Scientist: A tryptophan stands out on one strand of this site, with the binder lying against it. The target is a 6-pyruvoyl tetrahydropterin synthase family protein from Betaproteobacteria.

Its sequence is: MFETSTAGSRRDASGFTIWKELRFEAACPFDDAGRYTGHSYLTRLYLHGSQLDVHAGWLRDFAEVKAIFKPIYQQLDHYALDCISDLSTYDNGSLAAWLVGQLNDTLPELRAVEVFESEQRGAAAYVQRSCDVHC

The starting minibinder, 87 residues long, is: MEEERFIQLDKDFRLKIKSSDNGLKIEFYFNGNIILVELKFSEPYKVDLVGHERIDNGKKYRVIFRLINEDGDIDYIEIDFDLKLLQ

How do they meet?

Colleague: Every structure here, and every gain, loss or lack of change, is computed rather than measured. The binder's seventh strand forms backbone hydrogen bonds along the target strand carrying that tryptophan, Trp19. Binder Ile64 and Tyr76 rest against Trp19, while binder Ile77 meets target Ile18 and Phe62, and binder Ile79 meets target Phe16. Binder Asp73 and Asp75 form salt bridges with target Lys66 and Lys20, respectively. This is our initial working design.

Scientist: Is binding better after changing binder lysine 16 to arginine, or not?

Colleague: Not better; it's predicted to be about the same. Neither side chain holds a steady target contact from the second strand. The pose shifts and trades some contacts elsewhere, but the working design keeps lysine.

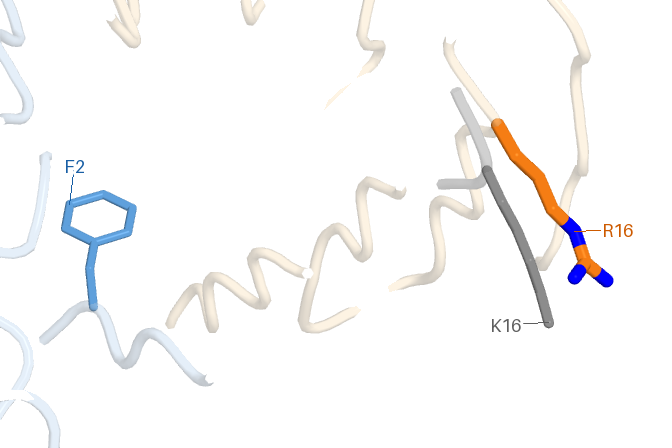
Lysine 16 to arginine near target Phe2, with the old side chain gray, the new one orange and the target blue. These views use one predicted model apiece and draw its polar contacts as dashes; some don't hold up in repeat predictions, and the text doesn't count them.

Scientist: Any binding benefit from aspartate 80 to serine?

Colleague: No predicted benefit, no harm. This seventh-strand position bonds through its backbone, which either residue can supply. Its partner moves from target Ser14 to Gly15. Aspartate stays.

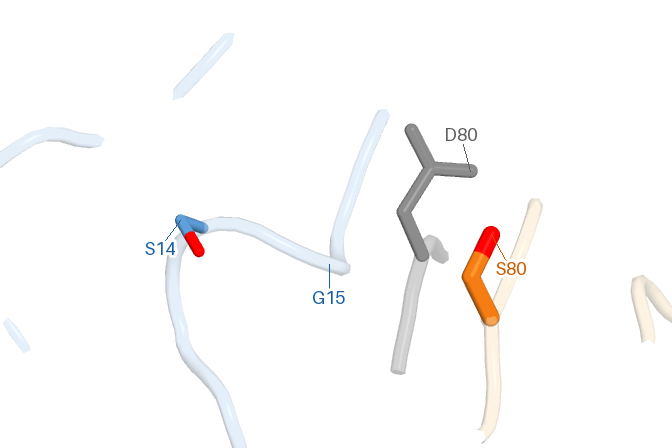
Aspartate 80 to serine, with target Ser14 and Gly15.

Scientist: How would binding shift if the binder took on isoleucine 64 to valine?

Colleague: It would probably not shift, by the prediction. Valine is a carbon smaller but still reaches target Trp19 from the sixth strand, and binder Glu78 now touches that tryptophan too. We keep isoleucine.

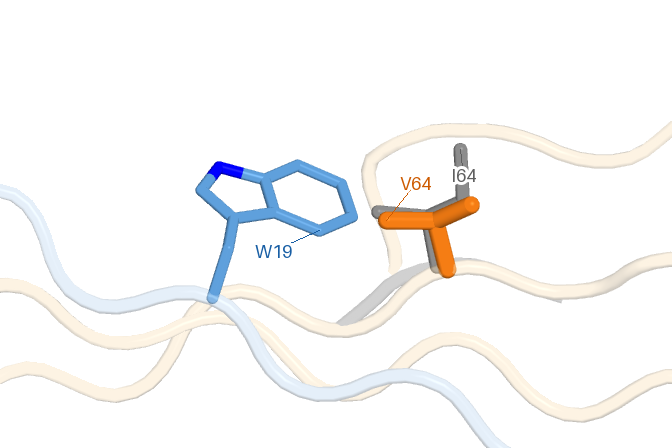
Isoleucine 64 to valine, with target Trp19.

Scientist: Is binding better after glutamate 78 to glutamine?

Colleague: Better, yes, as modelled. This seventh-strand residue keeps its backbone bond to target Thr17 and now also nestles against it. A neutral amide may sit there more comfortably than a charge. The pose adjusts too: binder Asp80 bonds to target Gly15 and binder Phe81 meets target Ala13, while binder Leu39 loses its packing against target Phe16. Gln78 enters the working design.

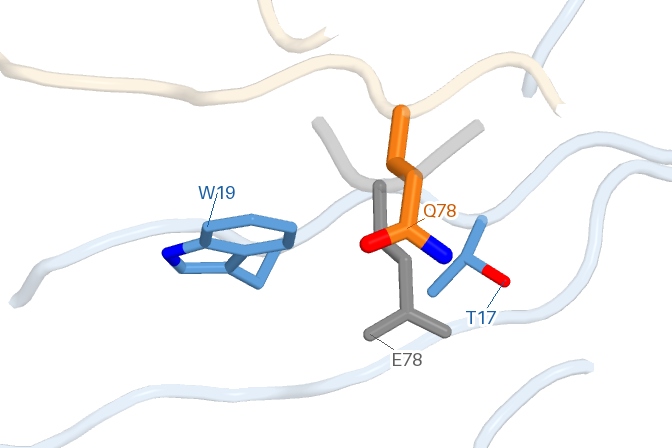
Glutamate 78 to glutamine, with target Thr17 and Trp19.

Scientist: Any benefit from leucine 15 to alanine?

Colleague: None. It's a predicted liability. Neither residue steadily contacts the target, yet the pose moves and binder Leu67 loses target Phe62. Perhaps this second-strand leucine supports the fold behind the interface. It stays.

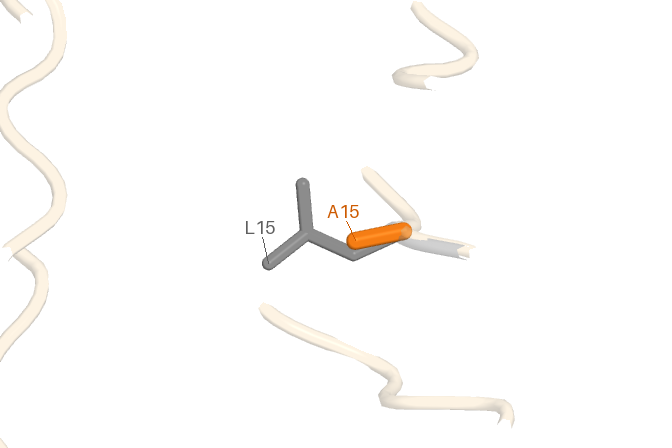
Leucine 15 to alanine, with the old binder laid onto the new pose and no target residue near enough to draw.

Scientist: How would binding shift with isoleucine 74 to arginine?

Colleague: It's expected to strengthen. Both residues make the same backbone bond from the seventh strand to target Glu21, and the shifted pose separates binder Phe81 from target Ala13, so the contacts don't explain the gain. A positive charge near that glutamate may help, though no salt bridge appears. Arg74 is carried forward.

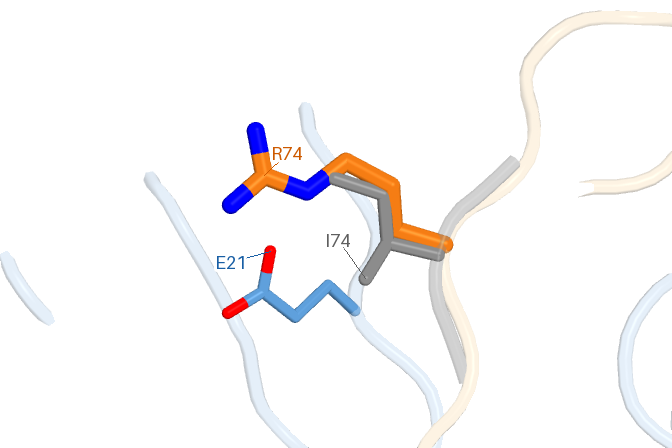
Isoleucine 74 to arginine, with target Glu21.

Scientist: Is binding better after lysine 60 to threonine, or not?

Colleague: Not better; essentially unchanged in the prediction. This sixth-strand position has no lasting contact with the target in either form, and lysine remains.

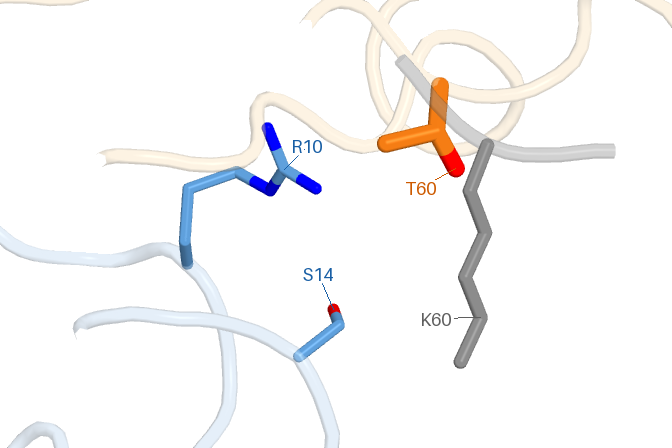
Lysine 60 to threonine, with target Arg10 and Ser14.

Scientist: Any binding benefit from valine 37 to asparagine?

Colleague: Yes, a predicted benefit. Valine, on the fourth strand, leans against target Phe16. Asparagine preserves that contact and adds a hydrogen bond to target Ser14, although binder Tyr45 loses target Phe62. A small amide seems to suit a spot where an aromatic ring lies near a polar residue. Asn37 joins the working design.

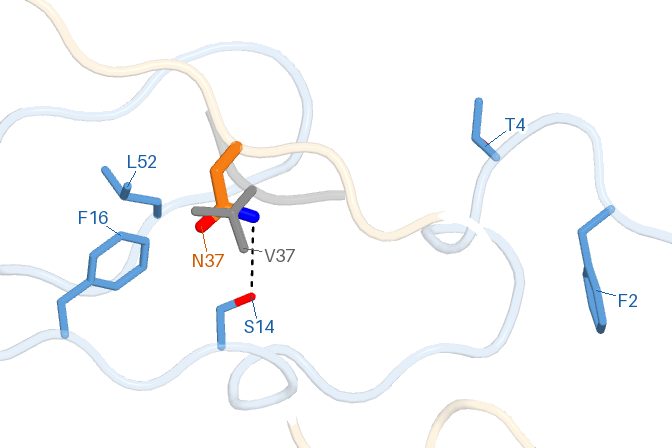
Valine 37 to asparagine, with target residues including Ser14 and Phe16.

Scientist: How would binding shift with aspartate 73 to glutamate?

Colleague: It would likely weaken, the prediction says. Both acids lie against target Lys66 and form a salt bridge with it, but neighbouring binder Arg74 loses its backbone bond to target Glu21. Accommodating the extra carbon may disturb this end of the strand pairing. Aspartate stays.

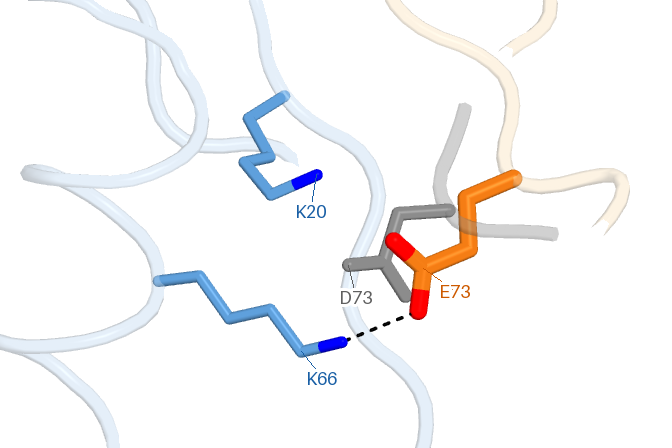
Aspartate 73 to glutamate, with target Lys20 and Lys66.

Scientist: Is binding better after phenylalanine 41 to glutamine?

Colleague: Not better; computed binding is about level. The loop phenylalanine only grazes target Trp58, whereas glutamine hydrogen-bonds to the backbone of target Arg60 and Phe62 and lies against Asp61 and Phe62. The pose shifts and adds other contacts, but binder Asn37, Ile64 and Asp82 lose their packing against target Phe16, Trp19 and Ala13, respectively. The gains and losses may cancel. We keep phenylalanine.

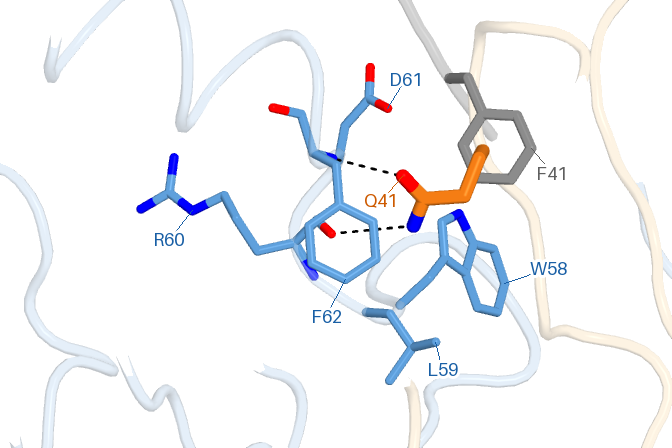
Phenylalanine 41 to glutamine, with target Trp58 through Phe62.

Scientist: Any benefit from leucine 86 to isoleucine?

Colleague: None. It's a modelled liability. Neither residue, in the loop at the binder's end, steadily touches the target, so the contacts offer no explanation. Leucine stays.

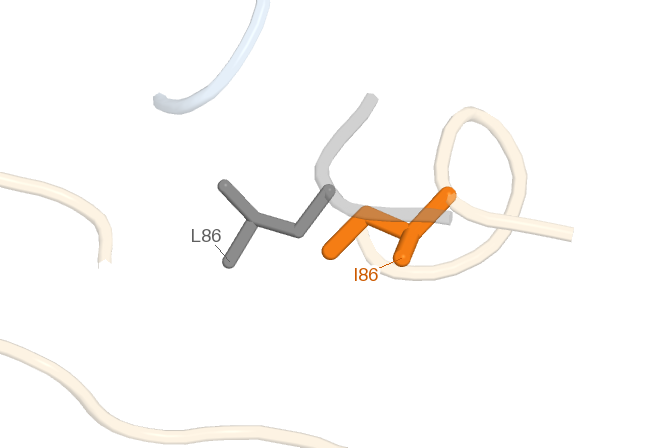
Leucine 86 to isoleucine, with no target residue near enough to draw.

Scientist: How would binding shift if the binder took on leucine 39 to isoleucine?

Colleague: It isn't expected to shift. From the fourth strand, leucine brushes target Phe16, Leu52 and Gly57, while isoleucine settles against target Phe16 and Leu59. That closer fit apparently adds little, and the working design is unchanged.

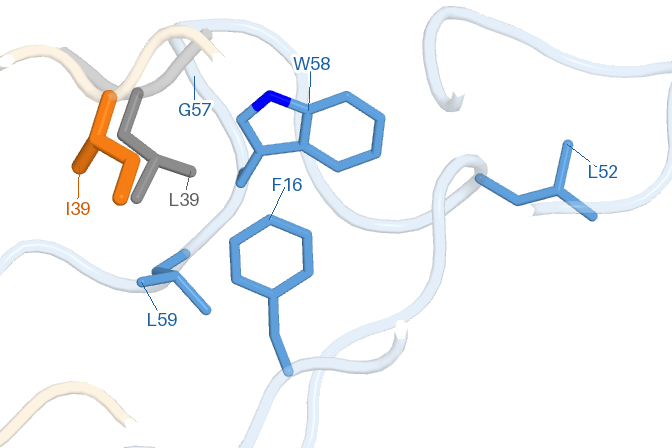
Leucine 39 to isoleucine, with target residues including Phe16, Leu52 and Leu59.

Scientist: Is binding better after lysine 40 to arginine, or not?

Colleague: Not better; predicted to be much the same. This fourth-strand lysine skims target Trp58, and arginine skims the target loop from His55 to Trp58 without gripping it. Binder Leu85 gains a backbone hydrogen bond to target Arg10, with no evident payoff. Lysine remains.

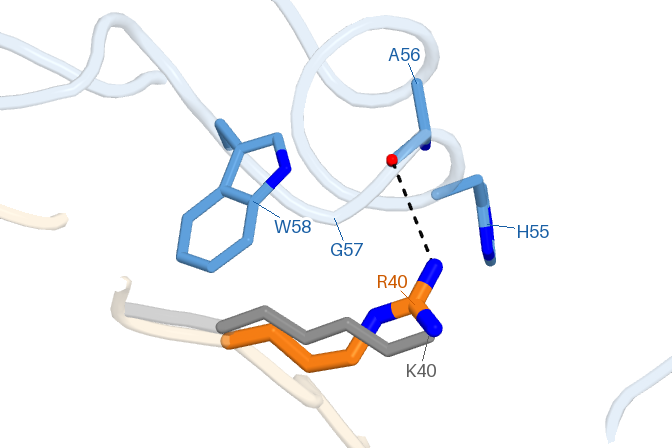
Lysine 40 to arginine, with target His55 through Trp58.

Scientist: Any binding benefit from tyrosine 76 to methionine?

Colleague: None. It's a large predicted liability. Tyrosine, within the seventh strand, lies against both target Trp19 and Glu21. Methionine keeps the backbone bond and packing with Trp19 but loses Glu21. The pose shifts, gaining contacts around target Asp61 to Ala63, while binder Ile64 leaves target Trp19, binder Asn37 leaves target Phe16, and binder Arg74 loses its backbone bond. The broad ring may steady the pairing in a way a flexible chain cannot. Tyrosine stays.

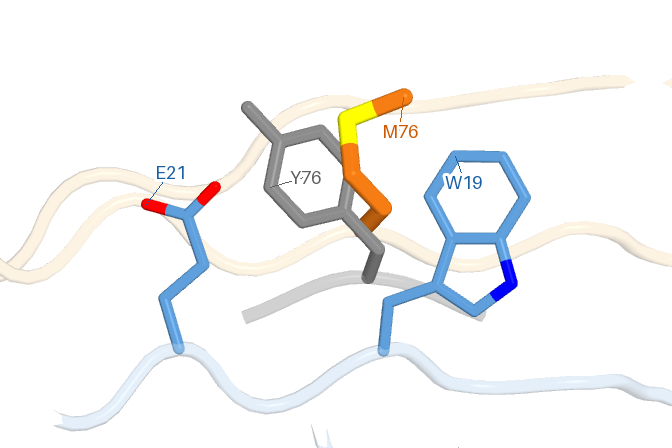
Tyrosine 76 to methionine, with target Trp19 and Glu21.

Scientist: How would binding shift with aspartate 73 to tyrosine?

Colleague: It's predicted to weaken sharply. Tyrosine is bulky and uncharged, so it cannot replace the salt bridge to target Lys66. That is a plausible cause, but this design can't be placed reliably on the target, so its contacts are unknown. We keep aspartate.

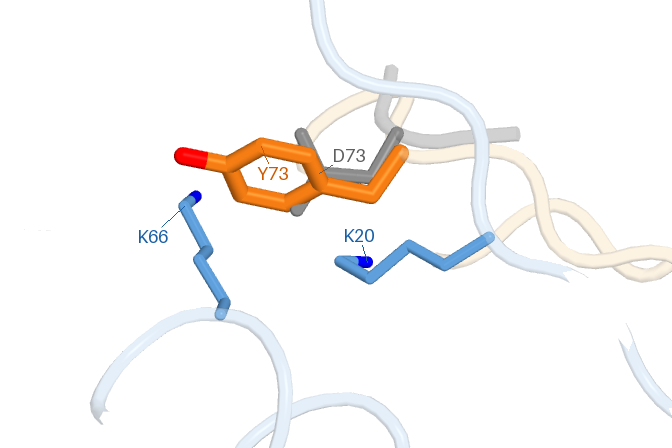
Aspartate 73 to tyrosine, laid onto the earlier design's pose, with target Lys20 and Lys66.

Scientist: Is binding better after isoleucine 79 to leucine?

Colleague: No, it's worse as modelled. Both reach target Phe16 from the seventh strand, but the pose moves and binder Asp82 and Leu85 no longer lie against target Ala13. Isoleucine branches next to the backbone, which favors strands and may keep this stretch aligned. It stays.

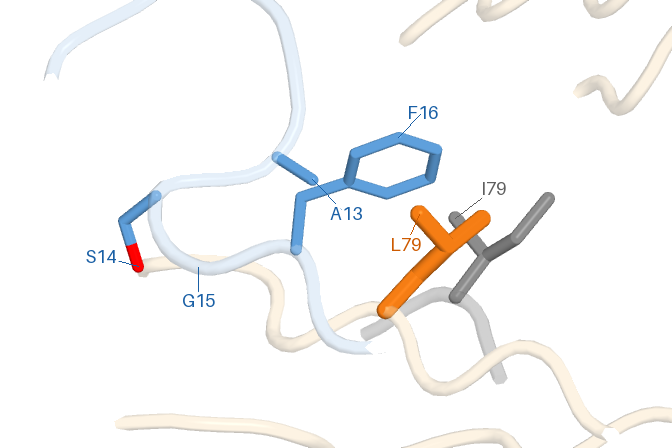
Isoleucine 79 to leucine, with target Ala13 through Phe16.

Scientist: Any benefit from isoleucine 79 to phenylalanine?

Colleague: None. The predicted loss is large. The ring still meets target Phe16, and binder Tyr45 regains target Phe62, but binder Asn37, Gln78 and Asp82 lose their packing against target Phe16, Thr17 and Ala13, respectively. Phenylalanine also lacks isoleucine's early branch, and its bulk may crowd the neighbours. Isoleucine remains.

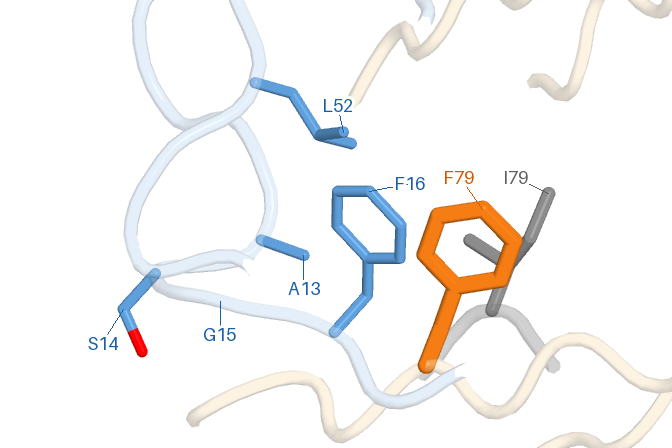
Isoleucine 79 to phenylalanine, with target Ala13 through Phe16 and Leu52.

Scientist: How would binding shift with arginine 74 to alanine?

Colleague: It's expected to weaken greatly. The backbone bond to target Glu21 disappears, and alanine only brushes target Lys20 and Glu21, though binder Tyr45 returns to target Phe62. Uncharged isoleucine also supports that bond, so lost charge is unlikely to be the whole reason. A substantial side chain may help hold the strand in place. Arginine stays.

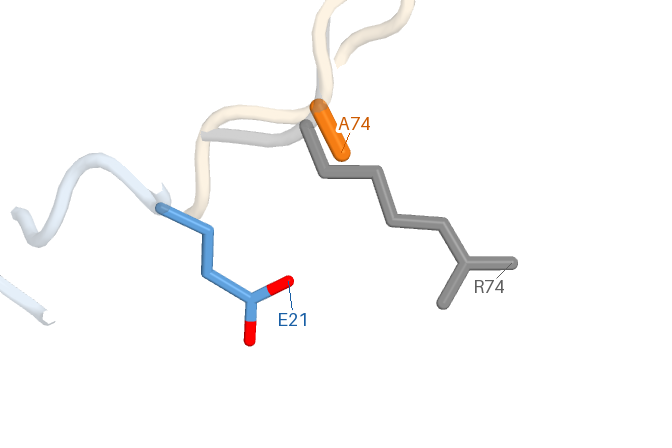
Arginine 74 to alanine, with target Glu21.

Scientist: Which design comes out best overall?

Colleague: The one combining glutamate 78 to glutamine, isoleucine 74 to arginine and valine 37 to asparagine. It is predicted to bind far better than the start, and its interface is modelled with confidence.

Its sequence is: MEEERFIQLDKDFRLKIKSSDNGLKIEFYFNGNIILNELKFSEPYKVDLVGHERIDNGKKYRVIFRLINEDGDRDYIQIDFDLKLLQ

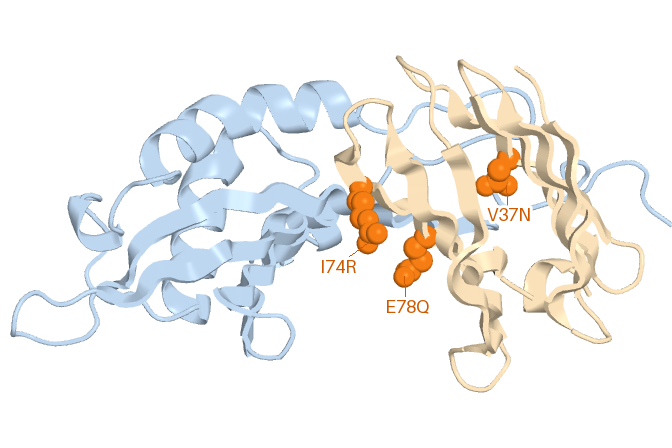
The final complex, with the target pale blue, the binder pale orange and side chains that differ from the start as orange spheres.

Scientist: So what does this target want from a binder?

Colleague: The predictions favor a strand paired backbone to backbone along target Ala13 to Glu21, through binder positions 74, 76, 78, 80 and 82. Side chains seem to decide how well that pairing holds. The favored ones are arginine at binder 74 beside target Glu21, tyrosine at binder 76 across target Trp19 and Glu21, and neutral glutamine at binder 78 against target Thr17. Around target Phe16, they favor the branched binder Ile79, with binder Asn37 offering a hydrogen bond to target Ser14. Target Lys66 is best met by a short acid at binder 73. Binder Asp75 and Ile77 add a salt bridge and hydrophobic packing, though no substitution tests them.

On the binder, the predictions argue against lengthening or removing the acid at 73, shrinking 74, giving up the ring at 76, or putting leucine or phenylalanine at 79. They also favor keeping Leu15 and Leu86, despite their lack of steady target contacts. Extra contacts from binder positions 39 to 41 bring no clear predicted gain, so preserving the strand pairing and the packing around it comes first.